# Shaping a minibinder for 2-dehydropantoate 2-reductase

A binder has to displace water from a protein surface and offer something in return. That is a delicate exchange on this site of 2-dehydropantoate 2-reductase from the Pseudomonas syringae group, where oily side chains lie beside polar and charged ones across helices and loops.

Target sequence: MANLQQARWQKLVWNVPYNGLSALLQTSTSQLMTDPDSQALIQALMDEVVQGAQACGHALPPGFAQHLFTVTQSMPDYRPSMYHDLVEKRPLELEAIYARPLAAALAAGFNMPRVRALYQALAFIDRANRSANEE

Starting minibinder, 89 residues: EEDEIEFVNFKGAMKAVEEIFEEAEDEEEFKEEFDELVEEIEEKFEELAEETGDDEELKERIRKLLEDFLILMAIMKDDYLYEFERRRR

Here is the predicted structure of the unmutated complex.
Amino acid sequence: MANLQQARWQKLVWNVPYNGLSALLQTSTSQLMTDPDSQALIQALMDEVVQGAQACGHALPPGFAQHLFTVTQSMPDYRPSMYHDLVEKRPLELEAIYARPLAAALAAGFNMPRVRALYQALAFIDRANRSANEE
Amino acid sequence: EEDEIEFVNFKGAMKAVEEIFEEAEDEEEFKEEFDELVEEIEEKFEELAEETGDDEELKERIRKLLEDFLILMAIMKDDYLYEFERRRR
């Protein structure tokens, strides 16, 4: 259903940058929002997810990424679930948040290069953790 | 402008979600308490909108803030539910 897919893409606009960067950089959403370079990266990641959703036929409401960014600026300190997964060396939720959206967008003709770079960095950590746990 | 119209208690609402998560015995209790919190937030936004009287532009801003906040709340709900599942492994 288009409404279900649009809702999934809406959540990815937040989950991709905030779950991913908080885990990769080992910090909270409030800390990410205090730094201009991480803010710019977050906005660029959000824009790629918005364009990916549009390419897949699930265009998001105008201004959605900016509204979500603004509300997040008012949020208190928060550590998303992927941050905790990494700290606890649990498997990261990379399929749902990164691999599937990346594949869907690419199949529709749109590359999300910053999202892919973030995915690749997290996948390295996830594989390293899985190898250590299996030994 | 819209940046100056803040949900009076975003920080308090997120703190309440954290407390609900920490105190809930299971996913079902968390969902029930979370849904009650969302209803309380919706009621507070409606009260705020009613207090603006006939200022339709301000009422629209308040309703838009509620929509944005509910999206963030839904994201947080999913994130905390995922954590419940991970704790059970």

The binder meets the target through its second and fourth helices. All structures and outcomes here are computed, with nothing measured in a lab. Each design changes the best design so far and is compared with it.

## E83→F

What happens when phenylalanine replaces E83 in the binder's fourth helix?

Prediction: Affinity stays about level. The glutamate forms a salt bridge with target R90 but sits near the like charge of target D85. The ring instead rests against target Y78, S81 and H84, apparently an even trade. The starting design stays.

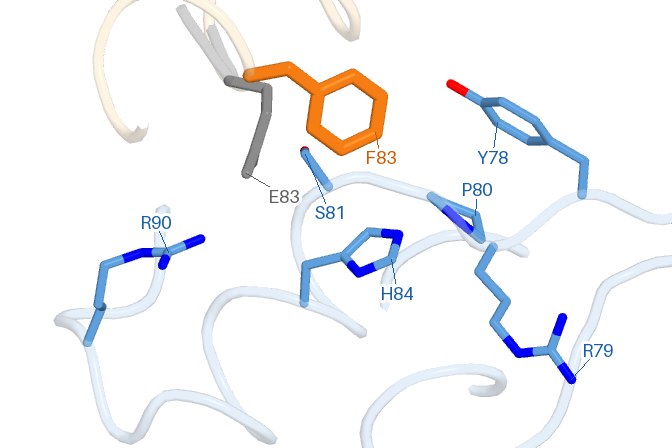
E83→F near target Y78, S81, H84 and R90, with the old side chain gray, the new one orange and target residues blue. The close-ups each come from a single predicted structure, whose polar contacts are dashed; the discussion ignores those that don't recur across predictions.

## R86→Y

How does tyrosine fare in place of R86, further along that helix?

Prediction: Affinity hardly moves. The arginine pairs with target D85 and hydrogen bonds to the backbone of target P91, but lies against the positive target R90. Tyrosine keeps only the R90 contact. Binder Y82 picks up a bond to P91, while contacts with target W14, L68 and P80 disappear. The change is dropped.

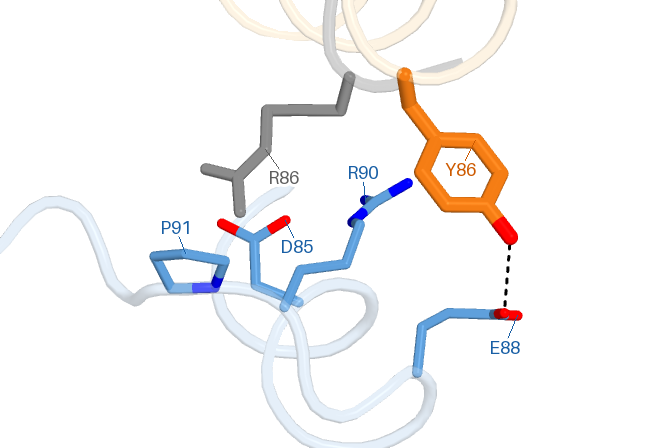
R86→Y with target D85, R90 and P91.

## E2→P and Y82→K

What follows from proline in the binder's opening loop and lysine in its fourth helix?

Prediction: Affinity rises. Position 2 has no lasting target contact either way. Y82 lies against target S81, D85 and E93, and lysine forms salt bridges with both acids, although contacts with target W14, L68 and P80 are lost elsewhere. Charge pairing is a plausible cause, but neither change is tested alone. Both carry forward in the best design so far.

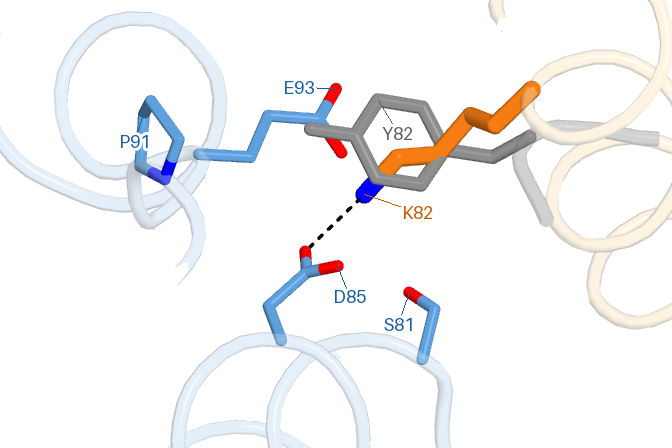
Y82→K with target S81, D85 and E93.

## M76→G

What does glycine do in place of M76, in the fourth helix?

Prediction: Affinity falls. Methionine leans on target Y78, which glycine scarcely reaches. Binder M14, in the second helix, also loses touch with target P76 and Y78. The methionine may support this whole nonpolar cluster, and glycine can also loosen a helix. M76 stays.

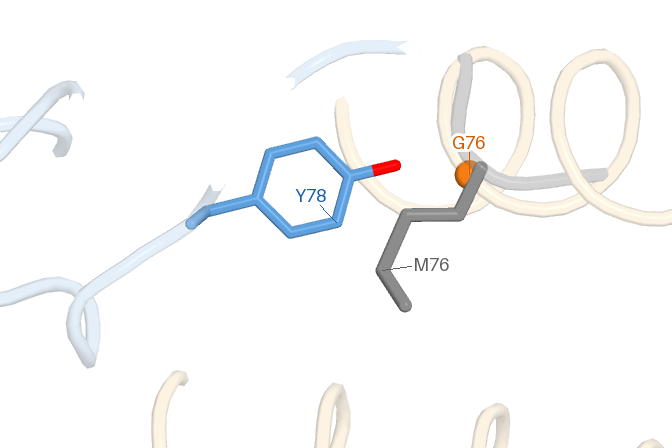
M76→G beside target Y78.

## D78→Y

How does the fourth helix respond to tyrosine at 78?

Prediction: Affinity drops sharply. The binder's aspartate forms a salt bridge with target K11. Tyrosine removes the charge and adds bulk, and either could be costly. The variant cannot be placed reliably, so its contacts are unknown. D78 stays.

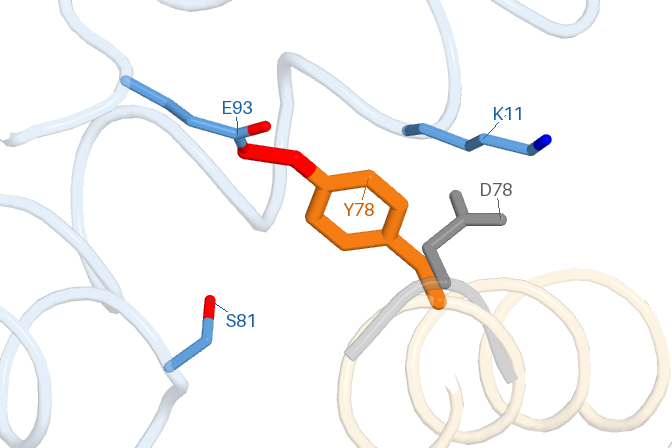
D78→Y with target K11, S81 and E93.

## I75→G

What if the fourth helix has glycine in place of I75?

Prediction: There is a large fall in affinity. Isoleucine nestles against target W14 and K11, whose long hydrocarbon stem offers a nonpolar surface. Glycine would leave that space empty, and no dependable binding arrangement emerges. I75 stays.

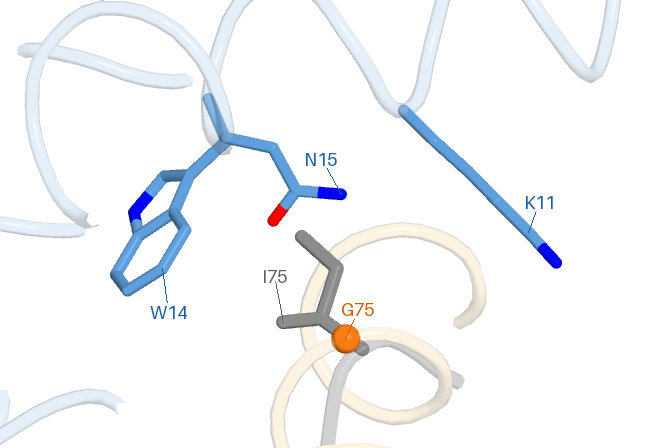
I75→G with target K11, W14 and N15.

## I75→F

And what does phenylalanine do at the same position?

Prediction: Affinity falls, though less than with glycine. The binder's placement is again uncertain. A ring could retain some of isoleucine's nonpolar contact with target K11 and W14, but its broad, flat shape may fit poorly. The change is dropped.

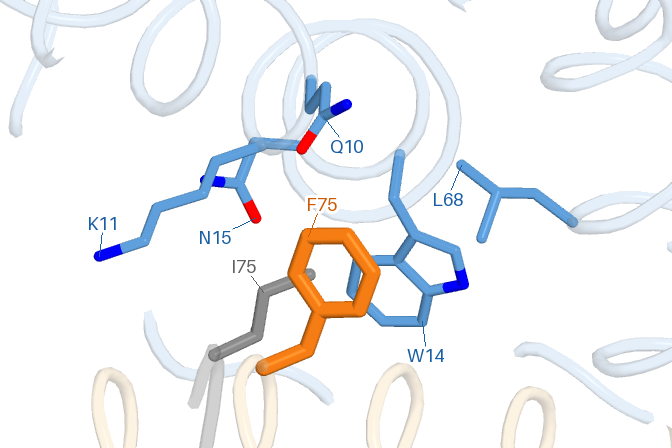
I75→F with target Q10, K11, W14 and L68.

## L72→H

What comes of histidine at 72, about a helical turn earlier?

Prediction: Affinity falls steeply. The binder's leucine sits against target W14 and L68. Histidine brings a rigid, polar ring to this oily surface, probably a mismatch in shape as well as chemistry, though the resulting complex is too uncertain to show it. L72 stays.

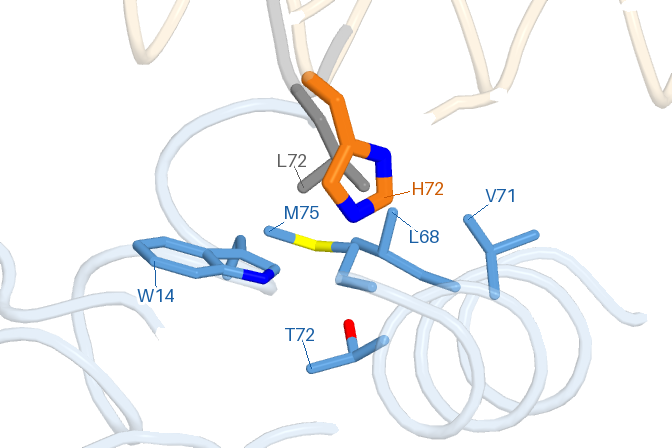
L72→H with target W14, L68 and V71.

## K64→E and D78→S

What is the effect of glutamate at 64 and serine at 78, both in the fourth helix?

Prediction: Affinity goes down. Binder K64 only grazes target H67, whereas binder D78 has its salt bridge with target K11. Losing that bridge would fit the D78→Y result too, but the changes come together and give no trustworthy structure, so their effects cannot be separated. Neither is kept.

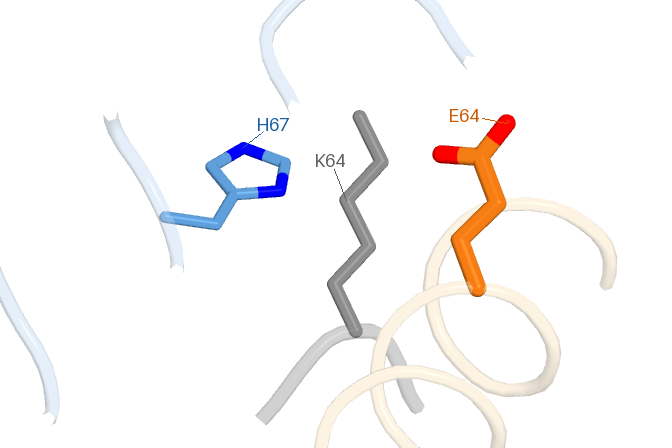
K64→E beside target H67.

## D79→L

How does leucine fare in place of D79, in the fourth helix?

Prediction: Affinity falls a long way. The binder's aspartate hydrogen bonds to target Y78 and to both the side chain and backbone of target S81. Leucine can make none of these bonds, which may explain why the binder finds no settled position. D79 stays.

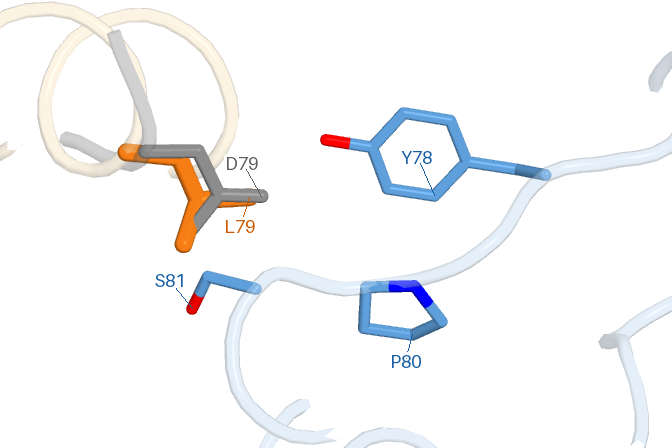
D79→L laid onto the earlier design's pose, with target Y78, P80 and S81.

## R86→L

What does leucine do at binder position 86?

Prediction: Affinity rises. Leucine gives up arginine's salt bridge with target D85 and stays against target R90 without repelling it. Charge relief cannot be the whole story, since tyrosine also removes the charge and brings no gain. Leucine's smaller size or liking for helices may matter, as may the K82 now paired with target D85. This becomes the best design so far.

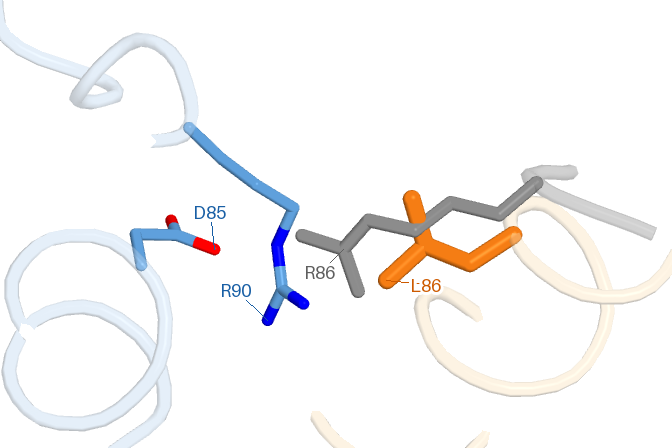
R86→L with target D85 and R90.

## L72→M and K82→L

What happens with methionine at 72 and leucine at 82 in the fourth helix?

Prediction: Affinity suffers a large drop. Binder L72 now fits against target W14, L68 and V71, while binder K82 pairs with target D85 and E93. Methionine alters the nonpolar shape and leucine removes the charge. With no reliable structure, either or both could be responsible. Both are dropped.

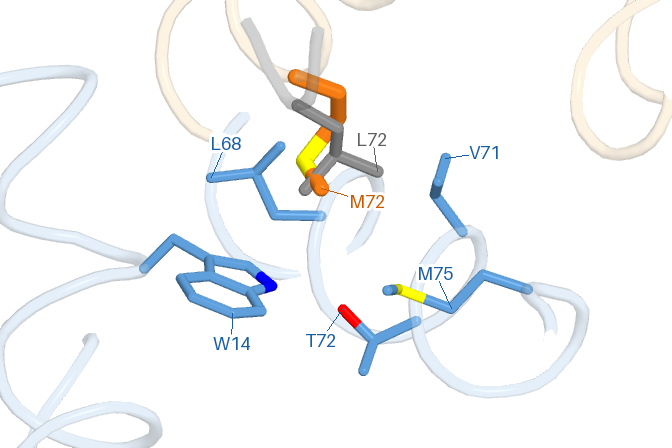
L72→M with target W14, L68 and V71.

## A74→D

What does aspartate do in place of A74, in the fourth helix?

Prediction: Affinity is essentially unchanged. Alanine just brushes target K11, while aspartate lies against it and forms a salt bridge. Binder D79 also regains its bond to the backbone of target S81. Since binder D78 already pairs with that lysine, another acid may add little. A74 stays.

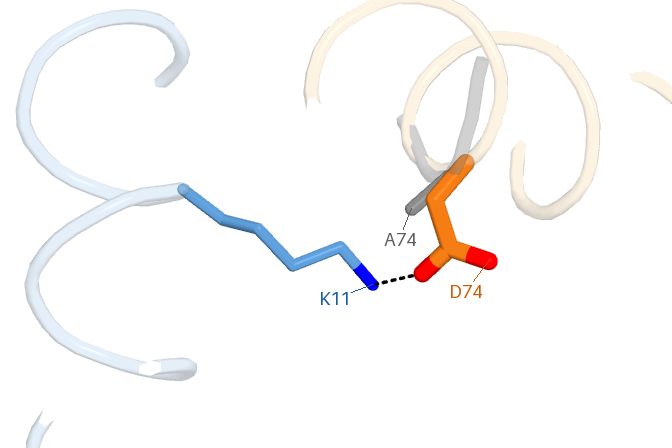
A74→D beside target K11.

## M76→W and K82→Q

How do tryptophan at 76 and glutamine at 82 affect the binder?

Prediction: Affinity declines. Tryptophan keeps methionine's contact with target Y78, but glutamine loses lysine's salt bridges and only skims target S81, D85 and E93. Nearby, binder L72 trades target L68 for M75, binder M14 leaves target M75, and binder F10 reaches target V71. Lost charge pairing and this rearrangement could each contribute. Neither change is kept.

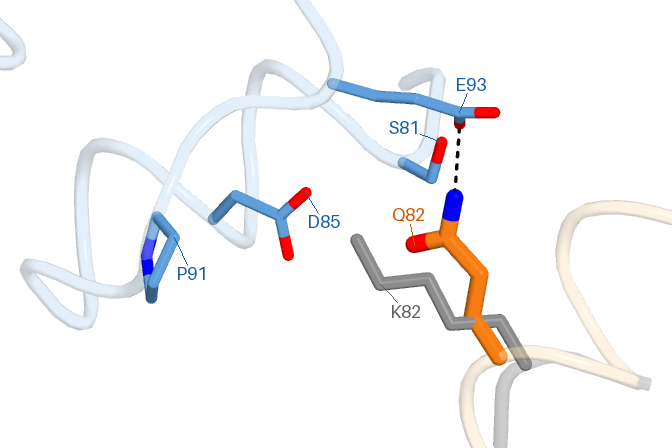
K82→Q with target S81, D85 and E93.

## I75→E

What if binder position 75 carries glutamate?

Prediction: Affinity plunges. Although target K11 is positive, isoleucine's contacts with it and with target W14 are nonpolar, and burying a charge there is probably expensive. The variant has no well-defined placement. Together with glycine and phenylalanine, this suggests a need for a compact hydrophobic side chain. I75 stays.

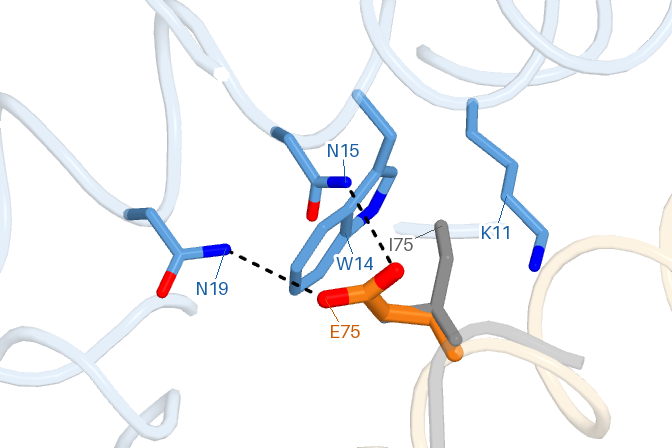
I75→E with target K11, W14, N15 and N19.

## L72→I and D79→Q

What follows from isoleucine at 72 and glutamine at 79 in the fourth helix?

Prediction: Affinity falls heavily. Isoleucine branches closer to the backbone than leucine, which could disturb the fit against target W14, L68 and V71. Glutamine lengthens and neutralizes the side chain that bonds to target Y78 and S81. The complex is uncertain and the cause cannot be assigned to one change. Both are dropped.

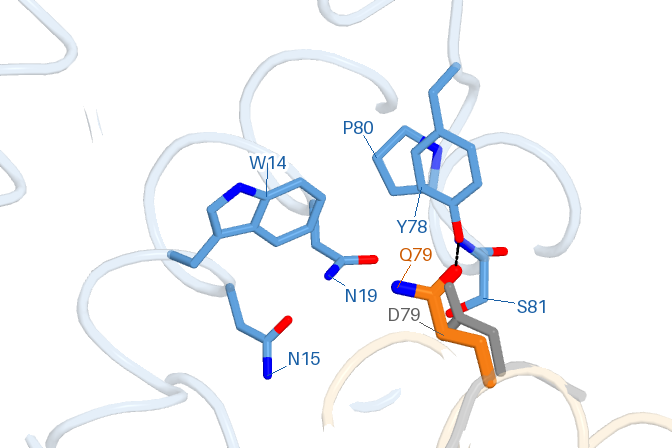
D79→Q with target W14, Y78 and S81.

## D79→N

What does asparagine alone do at binder position 79?

Prediction: The fall in affinity is large. Asparagine is nearly aspartate's size, but it is neutral and swaps an accepting oxygen for a donating amide group. No reliable arrangement is found. As with leucine and glutamine, a reasonable inference is that target Y78 and S81 need the carboxylate to accept their hydrogen bonds. D79 stays.

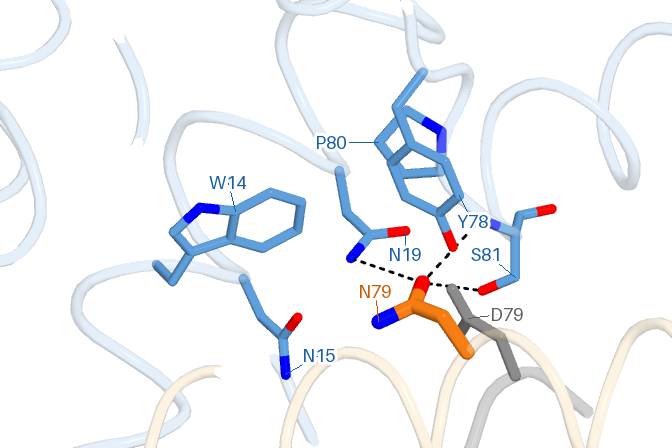
D79→N with target Y78, P80 and S81.

## L72→S

How does serine fare at binder position 72?

Prediction: Affinity drops steeply. Small and polar, serine would leave uncovered much of the surface that leucine meets on target W14, L68 and V71, although its placement is unresolved. Every replacement tried here accompanies a large fall, suggesting that both oiliness and shape matter. L72 stays.

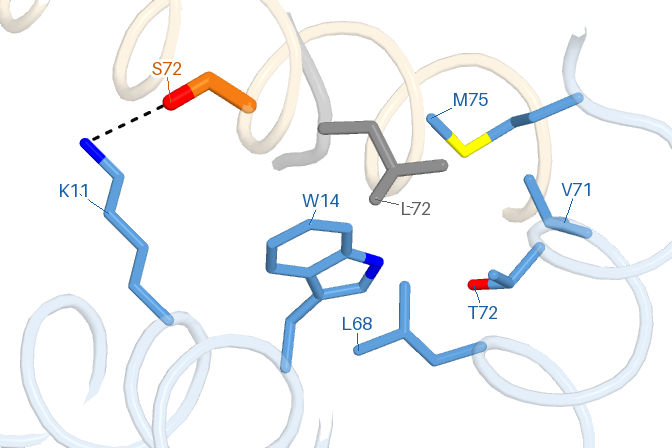
L72→S with target W14, L68 and V71.

## D68→I

What happens when isoleucine replaces D68 in the fourth helix?

Prediction: Affinity rises sharply. Aspartate holds a charge against target H67, L68 and V71 with no salt bridge to compensate. Isoleucine keeps those contacts and reaches target F64, probably a better match for this largely nonpolar patch. Binder E67 gains a hydrogen bond to target Q10, binder F10 meets target V71, and binder M76 takes over from M14 against target M75. The change is kept.

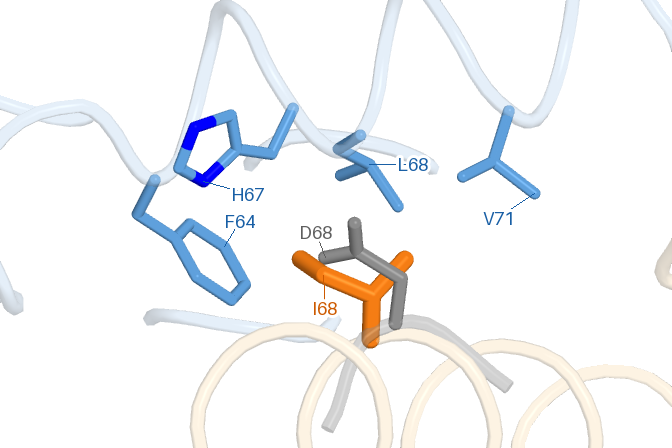
D68→I with target F64, H67, L68 and V71.

## What this target wants from a binder

The best design overall carries E2→P, D68→I, Y82→K and R86→L. Its predicted affinity is far above that of the start, and its interface is modelled with confidence.

Final sequence: EPDEIEFVNFKGAMKAVEEIFEEAEDEEEFKEEFDELVEEIEEKFEELAEETGDDEELKERIRKLLEIFLILMAIMKDDYLKEFELRRR

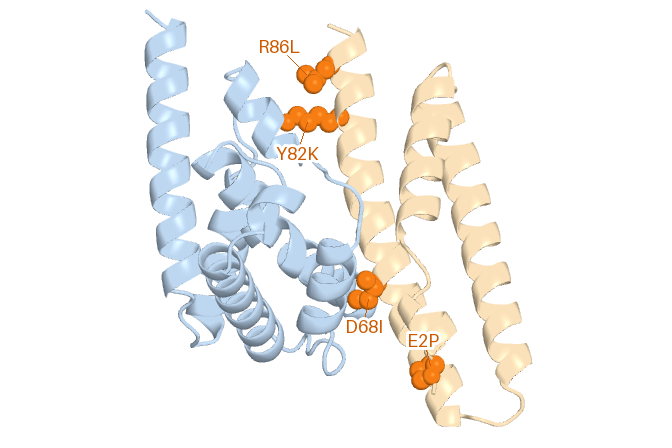
The final complex, with the target pale blue, the binder pale orange and side chains that differ from the start as orange spheres.

The predictions favor a hydrophobic stripe along the binder's fourth helix. I68, L72 and I75 cover target K11, W14, F64, H67, L68 and V71, while binder M76 meets target M75 and Y78. Binder I71 and the second helix's F10, K11 and M14 extend the contact, and binder E67 bonds to target Q10, though none of these is varied.

Beside the stripe, the predictions favor aspartate at binder 78 to pair with target K11, and aspartate at 79 to accept hydrogen bonds from target Y78 and S81. Leucine is preferred at 86, against target R90. Lysine at 82 appears to suit target D85, but it is only tested alongside other changes, and in the final model it lies near the like charge of target R90 and no longer bridges to target E93.

They argue against acids at binder 68 or 75, polar residues at 72, glycine at 75 or 76, phenylalanine at 75, and removing the charge at 78 or 79, even with a lookalike such as asparagine at 79. Extra contacts alone, as with D74 or F83, bring no predicted gain.